# Matching a Mixed Helical Surface: An Antibody Fv Against a bAvd-like Domain

The target was the bAvd-like domain-containing protein from Bacteroidales, and the site posed a mixed chemical problem. Its surface was almost entirely helical, with greasy side chains lying close to acidic and basic ones. A binder had to cover the former without stranding charge, and pair the latter with opposite charge. The starting binder was an antibody Fv, with heavy chain (HC) and light chain (LC) variable domains. All structures were computed, and the binding changes described are a model's predictions, not observations.

Target sequence: MIASETQVWRDTERLVSYLIDITMLFPKAYKFTIGQKITNVSLELFEYIQLANMTTDVNNRKRYLQGFQVKFELLKVLLRLSTEKKVITLKQTASITTIVVGIGKQISAWKNRQ

Starting Fv sequence: VH: EVQLVESGAEVKKPGSSVKVSCKASGGTSILPYDSWVRQAPGQGLEWMGGIWPRSGGANYAQKFQGRVTITADRSTSTVYMELSGLRSEDTAVYYCARRQFLSSGGIRYLWGRGTLVTVSS VL: QSVLTQPPSASGTPGQRVTISCSGSSSDDDDYLVYWYQQLPGTAPKLLIYRNKPGSSGVPDRFSGSKSGTSASLAISGLRSEDEADYYCATLDIIVRIMVFGGGTKLTVL

The two are predicted to dock like this:
């Protein structure tokens, strides 16, 4: 396990925790629809990144990282919709975007090293 | 049901260090974050720091930076807090606390019963 | 950064409504969560409220929280003798995950 792989796991934990915290504050109209979907997808991402860090099997690691990428694309769609609906602020969107781009690049690089 | 169990009370000399453990038993833990909070006799609560026990990412209150180290052992579901350079004002009850998300979409907050660390000459 | 100020004490009689204030949360920024804890004598703290979510952990609905600007409040309606305890507000910066506790308020039920 190289330092960048450990760091992307920690960055994913921070992102997922942040998203779950802010979705609990969504207005009622969005909390149990788009907010709940963000929460569910975020927990799936977290499960994939944990499995990728814990396994020693290269083939299983590739599968977990691919699963992460699929759910990560869904998360980006949900975040875009949340910005369009103004349930997350432009400041929150800017902070999230920086983290999301960084994680995506690191996951792709990690998968390619397998 | 998840429970948090801290290690037993300790008596320490000034200048030494103490390492308190907190074991989580039972339950499903999807996104745990564990904190250490202390309370000196007759005083308020004081947050020391916390850790993501699965990845090991830790963060600390500025007051304790350099003196406290929080670590986790994933195989035993145990989190440790080590405080160095002990002084008499470090005499306190030390609590571990956990926030976790459940797969059902809920959040659970748990507190241990606390463990007394006494620093005396 | 944030220093949380609570009155050191509060009191009320059974059946009364009591409000405990917590001022100095660092901003109106939605990146901070506010928590309220109850600590009965000789016990560990118990989470009562985070933001406006009363009762989510078995807490009676007579406990409620609110936030306005840099201030937060815990309200207890229908005060009972078993509510006599220390009450702490706390803030969490959800970006850097730094928590700060207020100094605590000792609630006496007369």
């Amino acid at each position: 396990m190289i330092a960048s792989e450990t760091q992307v796991w920690r960055d994913t934990e921070r992102l997922v925790s942040y998203l779950i915290d802010i979705t609990m504050l969504f207005p009622k109209a969005y909390k149990f629809t788009i907010g709940q979907k963000i929460t569910n997808v975020s927990l799936e991402l977290f499960e994939y990144i944990q499995l990728a860090n814990m396994t020693t099997d290269v083939n299983n690691r590739k599968r977990y990282l691919q699963g992460f990428q699929v759910k990560f694309e869904l998360l980006k769609v949900l975040l875009r919709l949340s910005t369009e609906k103004k349930v997350i602020t432009l400041k929150q969107t800017a902070s999230i975007t920086t983290i999301v781009v960084g994680i995506g690049k690191q996951i792709s690089a990690w998968k390619n090293r397998q | 049901e998840v429970q948090l169990v801290e290690s037993g009370a300790e008596v320490k000399k000034p200048g030494s260090s103490v390492k308190v453990s907190c074991k989580a038993s039972g339950g499903t833990s999807i996104l745990p974050y564990d904190s250490w909070v202390r309370q000196a006799p007759g005083q308020g609560l004081e947050w020391m720091g916390g850790i993501w026990p699965r990845s090991g990412g830790a963060n600390y209150a500025q007051k304790f930076q350099g003196r406290v180290t929080i670590t986790a052992d994933r195989s035993t579901s145990t989190v440790y807090m080590e405080l160095s350079g002990l002084r008499s004002e470090d005499t306190a009850v030390y609590y571990c606390a956990r926030r976790q998300f459940l797969s059902s979409g809920g959040i659970r907050y748990l507190w241990g019963r606390g463990t007394l660390v006494t620093v005396s000459s | 950064q944030s220093v949380l100020t609570q009155p050191p004490s509060a009191s009320g009689t059974p059946g009364q409504r009591v409000t405990i204030s917590c001022s100095g949360s660092s901003s109106d920024d939605d990146d901070y969560l506010v928590y309220w804890y109850q600590q009965l004598p000789g016990t560990a703290p118990k989470l009562l409220i985070y933001r406006n979510k009363p009762g989510s952990s078995g807490v009676p609905d007579r406990f409620s929280g609110s936030k306005s600007g840099t201030s937060a409040s815990l309200a207890i309606s229908g005060l009972r003798s078993e509510d006599e305890a220390d009450y702490y507000c706390a803030t969490l910066d959800i970006i850097v995950r730094i928590m700060v506790f207020g100094g605590g308020t000792k609630l006496t039920v007369l």

Residues marked HC or LC are the antibody's, numbered sequentially along each chain; all others are the target's. In the starting model, HC Arg99 and LC Arg97 both formed salt bridges with Asp21. HC Leu31 lay against Ser17 and Phe46, HC Phe101 covered Ile20 and Leu43, and LC Asp29 paired with Lys91. Each mutant below was compared with the parent sequence, meaning the best design up to that point.

## 1. HC R99E/S104A

HC R99E/S104A was expected to weaken the complex with the target, so the parent sequence stayed as it was. Both edits lay in CDR-H3. In the parent, Arg99 hydrogen-bonded to Ser17 and formed a salt bridge with Asp21, while Ser104 had no steady target contact. The model could not place either new side chain reliably. A likely reason for the decline is charge: glutamate would face Asp21 with a like charge where arginine had offered an opposite one.

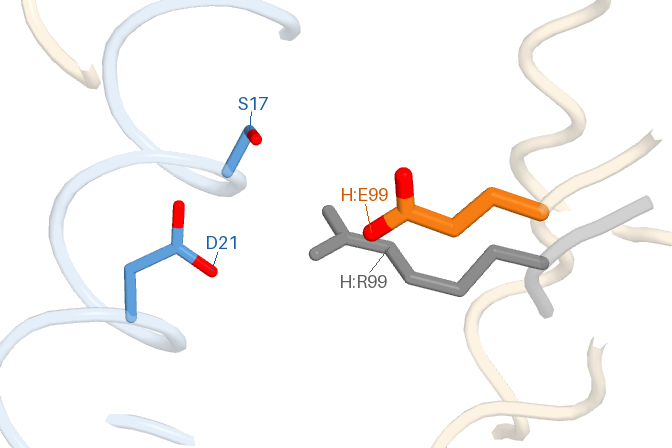
Close-up of HC R99E with target residues Ser17 and Asp21; the old side chain is gray, the new one orange and the target blue. In every panel, a dashed line is a polar contact in that particular model; a bond that most other predictions lack is treated as absent in the text.

## 2. HC L31I/R99S

For the HC L31I/R99S variant, the predicted binding affinity declined, and the parent sequence was kept. Leu31, in CDR-H1, had packed against Ser17 and Phe46; Arg99 had made its polar contacts with Ser17 and Asp21. Neither replacement had a dependable modelled position. Serine is short and uncharged, so it probably could not replace arginine's salt bridge. The leucine-to-isoleucine edit was a subtler change of shape, and its share of the loss cannot be separated.

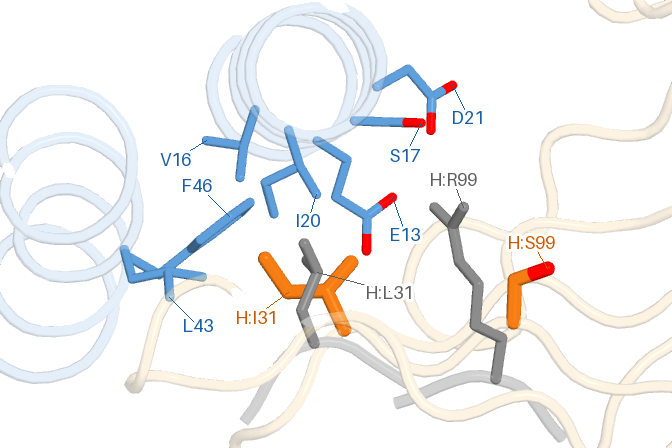
Close-up of HC L31I and R99S with target residues Glu13, Val16, Ser17, Ile20, Asp21, Leu43 and Phe46.

## 3. HC L31I/LC Y50N

Predicted binding by the HC L31I/LC Y50N mutant trailed that of the parent sequence, which was retained. The same HC edit now came with one in the light chain framework, where Tyr50 had packed on Met24. Again, neither new side chain was placed with confidence. Asparagine is smaller and more polar than tyrosine, so it may have suited the greasy Met24 less well. Isoleucine at HC 31 had still not been tested alone.

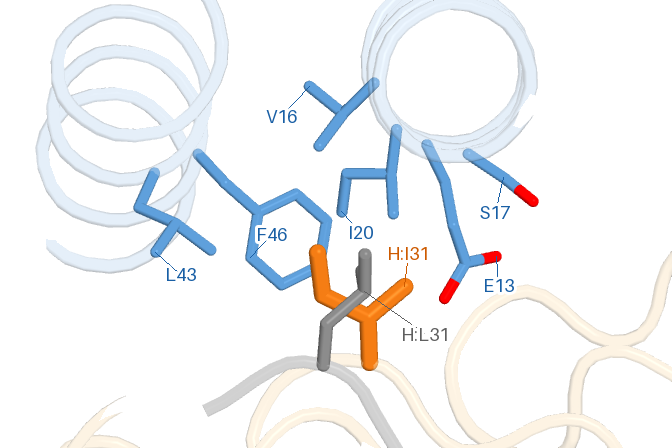
Close-up of HC L31I with target residues Glu13, Val16, Ser17, Ile20, Leu43 and Phe46.

## 4. HC F101Y/LC D31N

Binding was evaluated computationally for HC F101Y/LC D31N, which helped by a large predicted margin, and this mutant became the parent sequence. In CDR-H3, Tyr101 kept the packing of Phe101 on Ile20 and Leu43 and added Thr39. In CDR-L1, Asp31 had hydrogen-bonded to Tyr18; Asn31 bonded to both Tyr18 and Ser95 and packed on Tyr18.

Elsewhere, the HC Arg54 backbone bonded to Ser4, HC Arg74 formed a salt bridge with Glu5, and LC Asp30 bonded to Thr89. HC Ser55 lost its packing on Trp9, and HC Arg99 its hydrogen bond to Ser17. Tyrosine probably suited its site by keeping an aromatic ring while adding polarity, but the two edits were not separated.

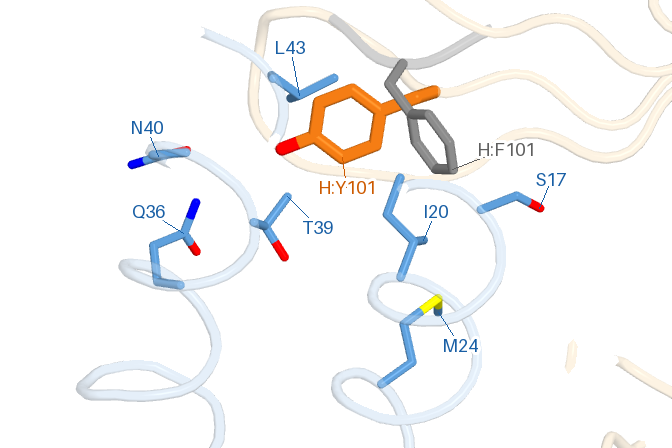
Close-up of HC F101Y with target residues Ser17, Ile20, Met24, Gln36, Thr39, Asn40 and Leu43.

## 5. HC R54L/LC N31S

In the event of HC R54L/LC N31S, affinity for the target would probably decrease, and sharply; the parent sequence was unchanged. In CDR-H2, Leu54 packed on Phe46, but the backbone hydrogen bond from position 54 to Ser4 disappeared. In CDR-L1, Ser31 held none of Asn31's contacts with Tyr18 and Ser95. The HC Arg74 to Glu5 salt bridge, HC Ile107's packing on Ile20 and LC Asp30's bond to Thr89 also went. Serine's shorter side chain may explain the lost reach at LC 31, though not how much each edit cost.

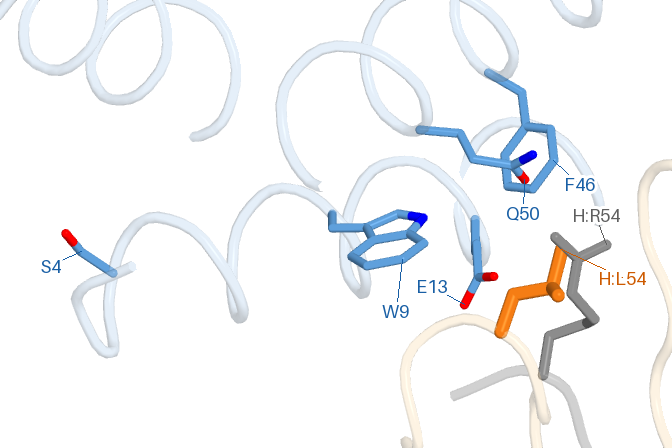
Close-up of HC R54L with target residues Ser4, Trp9, Glu13, Phe46 and Gln50.

## 6. HC L31E/LC N31Y

Given HC L31E/LC N31Y, the model expected binding that was greatly diminished, so the parent sequence remained. HC Leu31 had by now packed on Glu13, Val16, Ser17 and Phe46, while LC Asn31 held Tyr18 and Ser95. Neither replacement received a trustworthy position. At HC 31, glutamate would bring negative charge to a partly greasy patch that already contained the acidic Glu13, a plausible source of trouble. The effect of the bulkier tyrosine at LC 31 could not be isolated.

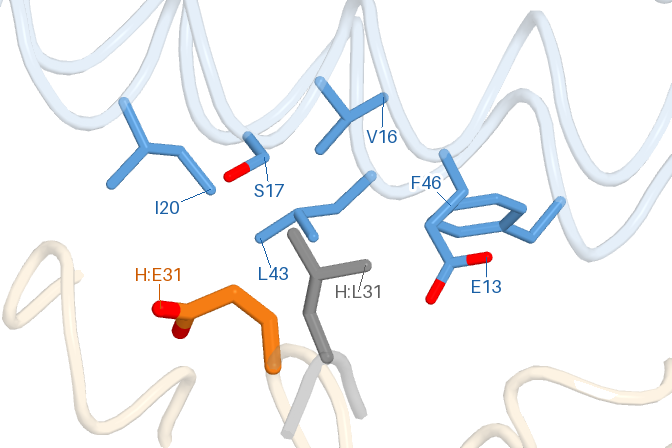
Close-up of HC L31E with target residues Glu13, Val16, Ser17, Ile20, Leu43 and Phe46.

## 7. HC G105Y

The single edit HC G105Y was expected to strengthen the complex with the target, and the mutant became the parent sequence. Gly105, in CDR-H3, had made no steady contact. Tyr105 packed on Met24, Lys31, Phe32, Gln36 and Thr39, and its side chain hydrogen-bonded to the backbone of Lys31 and Gln36. With no companion edit, the predicted gain belongs to this substitution. It probably arose because a large aromatic side chain with a polar group covered surface that glycine had left bare.

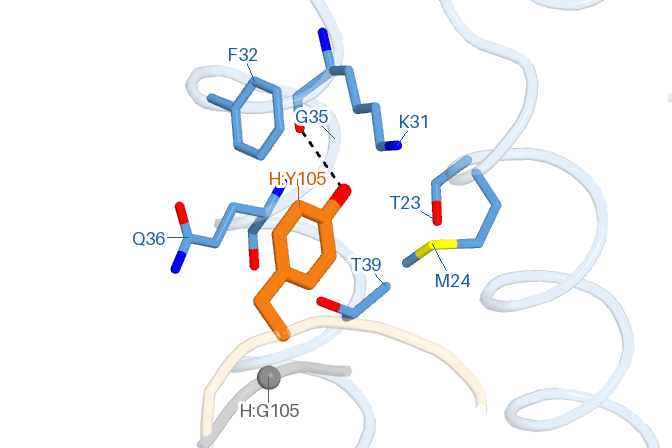
Close-up of HC G105Y with target residues Thr23, Met24, Lys31, Phe32, Gly35, Gln36 and Thr39.

## 8. HC W52F/LC I94L

For the HC W52F/LC I94L variant, the predicted binding affinity improved, and it became the parent sequence. In CDR-H2, Phe52 packed on Glu13 and Ser17, just as Trp52 had. In CDR-L3, Leu94 packed on Tyr18 and Asp21, just as Ile94 had. The only recorded change was a loss, the salt bridge between HC Arg74 and Glu5. The contacts therefore do not explain the gain, nor do they show which edit mattered.

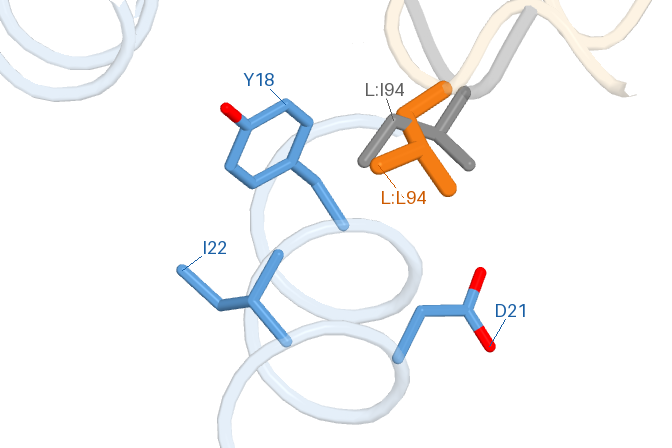
Close-up of LC I94L with target residues Tyr18, Asp21 and Ile22.

## 9. HC I107Q/LC L94I

Predicted binding by the HC I107Q/LC L94I mutant trailed far behind that of the parent sequence, which was kept. The LC edit restored the earlier isoleucine, with unchanged contacts. In CDR-H3, Gln107 still packed on Ile20 and Met24 and added hydrogen bonds to Asp21 and the backbone of Ile20. HC Ile30 also gained packing on Leu43, and LC Leu33 on Asp21.

Against this, HC Tyr105 lost its packing on Met24 and Lys31 and its bond to the backbone of Lys31. The new polar contacts perhaps did not repay that loss.

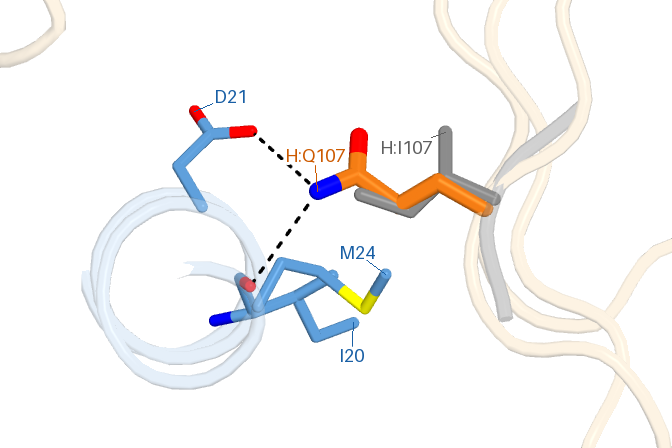
Close-up of HC I107Q with target residues Ile20, Asp21 and Met24.

## 10. HC S103Y/I107Q

Binding was evaluated computationally for HC S103Y/I107Q, which hurt the prediction, and the parent sequence stood. Ser103 had made no steady contact, whereas Tyr103 packed on Leu43. Gln107 kept its packing on Ile20 and Met24 and bonded to Asp21. HC Tyr105 again lost its contacts with Met24 and Lys31. An added aromatic contact evidently did not guarantee a gain, perhaps because it came alongside losses at an established one.

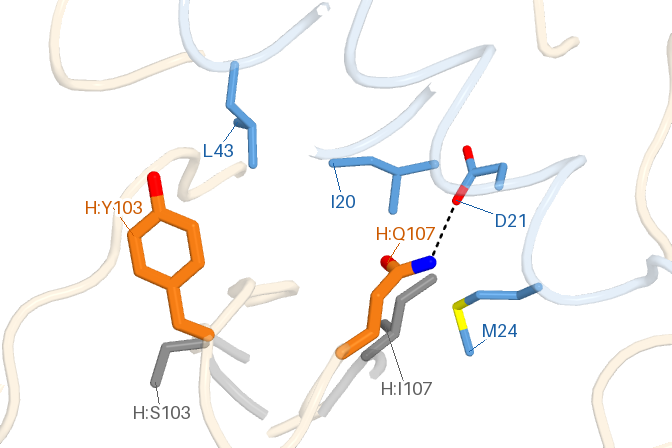
Close-up of HC I107Q and S103Y with target residues Ile20, Asp21, Met24 and Leu43.

## 11. HC S104G/I107Q

In the event of HC S104G/I107Q, affinity for the target would probably decrease, so the parent sequence was retained. Neither Ser104 nor Gly104 had a steady target contact. Gln107 once more packed on Ile20 and Met24 and bonded to Asp21 and the backbone of Ile20. HC Tyr105 lost its packing on Met24 and its bonds to the backbone of Lys31 and Gln36. Glutamine had now accompanied three predicted declines, so exchanging a greasy side chain for a polar one here looked unhelpful, though it was never tested alone.

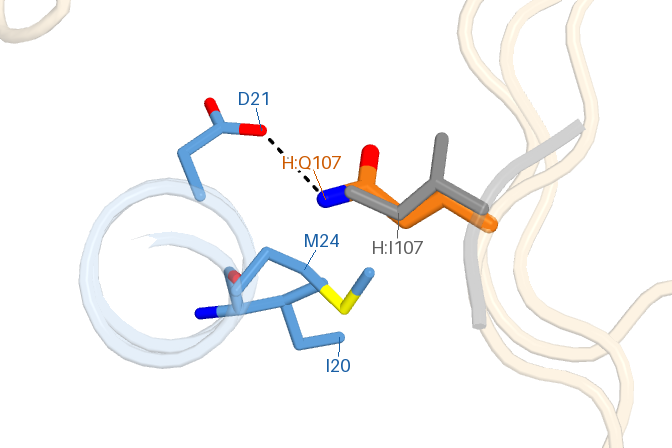
Close-up of HC I107Q with target residues Ile20, Asp21 and Met24.

## 12. LC N31D/R97T

Given LC N31D/R97T, the model expected binding that was greatly diminished, and the parent sequence was unchanged. Asp31, the starting residue, kept the hydrogen bonds to Tyr18 and Ser95. In CDR-L3, Arg97 had bonded to and packed on Ser17 and formed a salt bridge with Asp21; Thr97 held no steady contact. LC Leu33 also lost its packing on Leu25. The missing positive charge opposite Asp21 is the likelier cause, but the edits were made together.

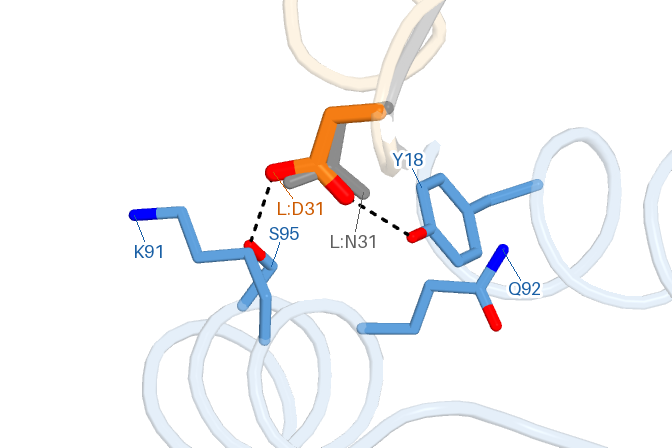
Close-up of LC N31D with target residues Tyr18, Lys91, Gln92 and Ser95.

## 13. HC F52K/S55W

HC F52K/S55W was expected to weaken the complex with the target severely, so the parent sequence remained. Both edits were in CDR-H2. Lys52 kept packing on Glu13 but lost Ser17. Trp55 packed on Trp9, Glu13 and Phe46, yet gave up Ser55's backbone hydrogen bond to Arg10 and its bond to Glu13. HC Leu31 and LC Arg97 each lost a contact with Ser17. Tryptophan's bulk may have disturbed a place that suited a small residue.

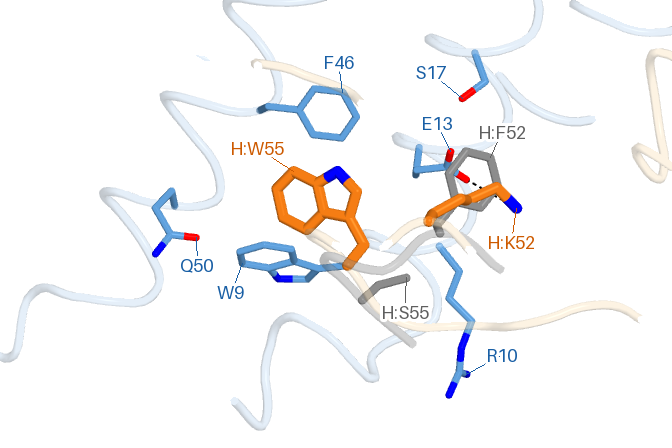
Close-up of HC S55W and F52K with target residues Trp9, Arg10, Glu13, Ser17, Phe46 and Gln50.

## 14. HC L31Y/LC Y50V

For the HC L31Y/LC Y50V variant, the predicted binding affinity held steady, and the parent sequence was kept. HC Tyr31 gave up packing on Val16 and Ser17, kept Glu13 and Phe46, and added hydrogen bonds to Trp9 and Glu13. LC Val50 packed on Leu25, as Tyr50 had. HC Ile30 gained packing on Leu43, and HC Arg99 on Asp21. Tyrosine's polar contacts may have offset the greasy ones it lost.

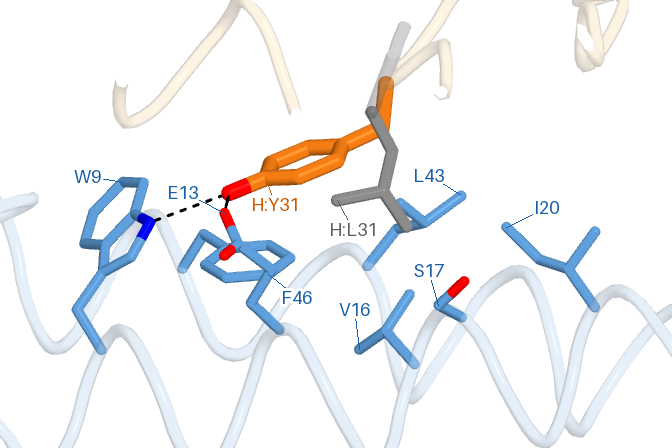
Close-up of HC L31Y with target residues Trp9, Glu13, Val16, Ser17, Ile20, Leu43 and Phe46.

## 15. LC D28Q/R51M

Predicted binding by the LC D28Q/R51M mutant resembled that of the parent sequence, which was not replaced. In CDR-L1, Asp28 had packed on and formed a salt bridge with Lys91; the uncharged Gln28 made no steady contact. The neighboring LC Asp29, however, took up a salt bridge with Lys91, which may explain the small effect. In CDR-L2, Met51 packed on Leu25 as Arg51 had. HC Arg54 also gained packing on Ser4.

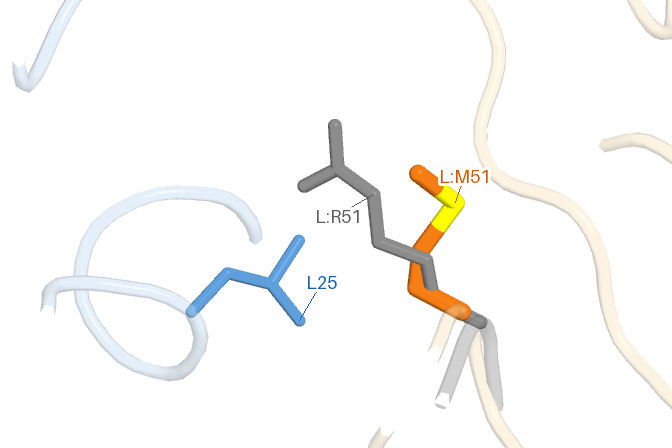
Close-up of LC R51M with target residue Leu25.

## 16. HC I107R/LC I95L

Binding was evaluated computationally for HC I107R/LC I95L, which hurt the prediction, so the parent sequence stood. Arg107 packed on Ile20, Asp21 and Met24, bonded to the backbone of Ile20 and formed a salt bridge with Asp21. LC Leu95 kept Tyr18 and added Ser95, while HC Tyr105 lost Thr39. Two arginines already served Asp21, so a third positive charge may have added little.

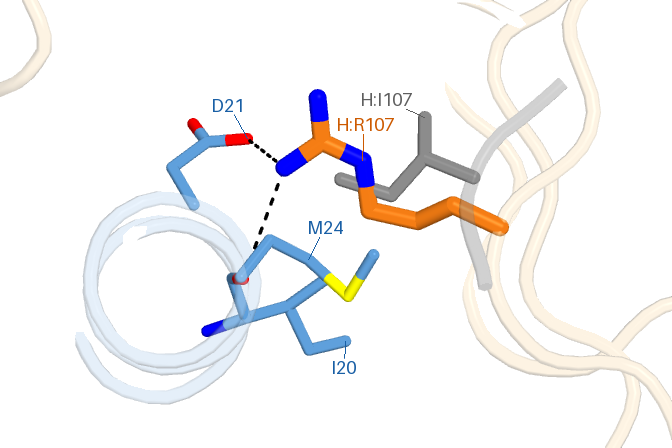
Close-up of HC I107R with target residues Ile20, Asp21 and Met24.

## The Final Design

The best design was the mutant from section 8, which carried HC W52F/F101Y/G105Y and LC D31N/I94L relative to the start. Its predicted binding was far better than the starting design's.

Final Fv sequence: VH: EVQLVESGAEVKKPGSSVKVSCKASGGTSILPYDSWVRQAPGQGLEWMGGIFPRSGGANYAQKFQGRVTITADRSTSTVYMELSGLRSEDTAVYYCARRQYLSSYGIRYLWGRGTLVTVSS VL: QSVLTQPPSASGTPGQRVTISCSGSSSDDDNYLVYWYQQLPGTAPKLLIYRNKPGSSGVPDRFSGSKSGTSASLAISGLRSEDEADYYCATLDLIVRIMVFGGGTKLTVL

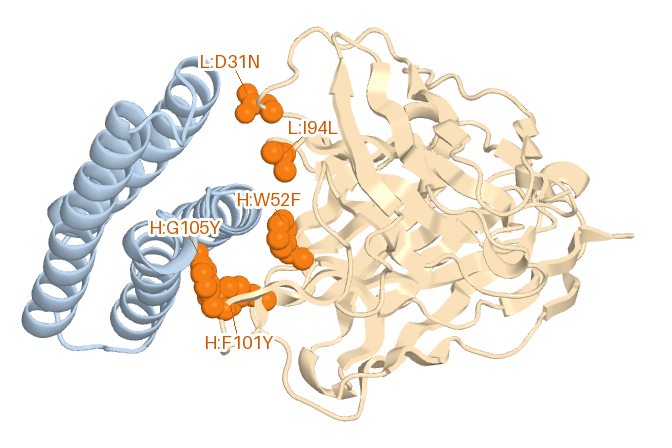
The whole final complex, with the target pale blue, the binder pale orange and the side chains that differ from the start shown as orange spheres.

## What This Target Wants from a Binder

The predictions favor positive charge around Asp21, supplied by HC Arg99 and LC Arg97. Every mutant that removed either arginine was predicted to be worse, though always with a second edit present. More charge was not better: arginine at HC 107 also accompanied a decline. That position, facing Ile20 and Met24, seems to favor the greasy isoleucine, since glutamine fared no better in any of its three pairings.

The clearest lesson is HC 105, where tyrosine alone improved the prediction by covering the surface from Met24 to Thr39. Tyrosine at HC 101 and asparagine at LC 31 arrived together with a large gain. Serine, tyrosine and aspartate at LC 31 each appeared in much weaker mutants, but never alone.

HC 31 seems to want a sizeable side chain that can pack near Glu13 and Phe46. Leucine served, tyrosine was tolerated, and glutamate is best avoided; isoleucine remains unresolved. In CDR-H2, the predictions favor an aromatic residue at 52 and a small, polar one at 55, with the caveat that lysine and tryptophan were tried there only as a pair. LC 28 and 51 appeared forgiving, provided that an acid nearby could still meet Lys91.

The broad advice is to cover the greasy helical surface, match each charge once or twice rather than endlessly, and judge a new contact by what it displaces.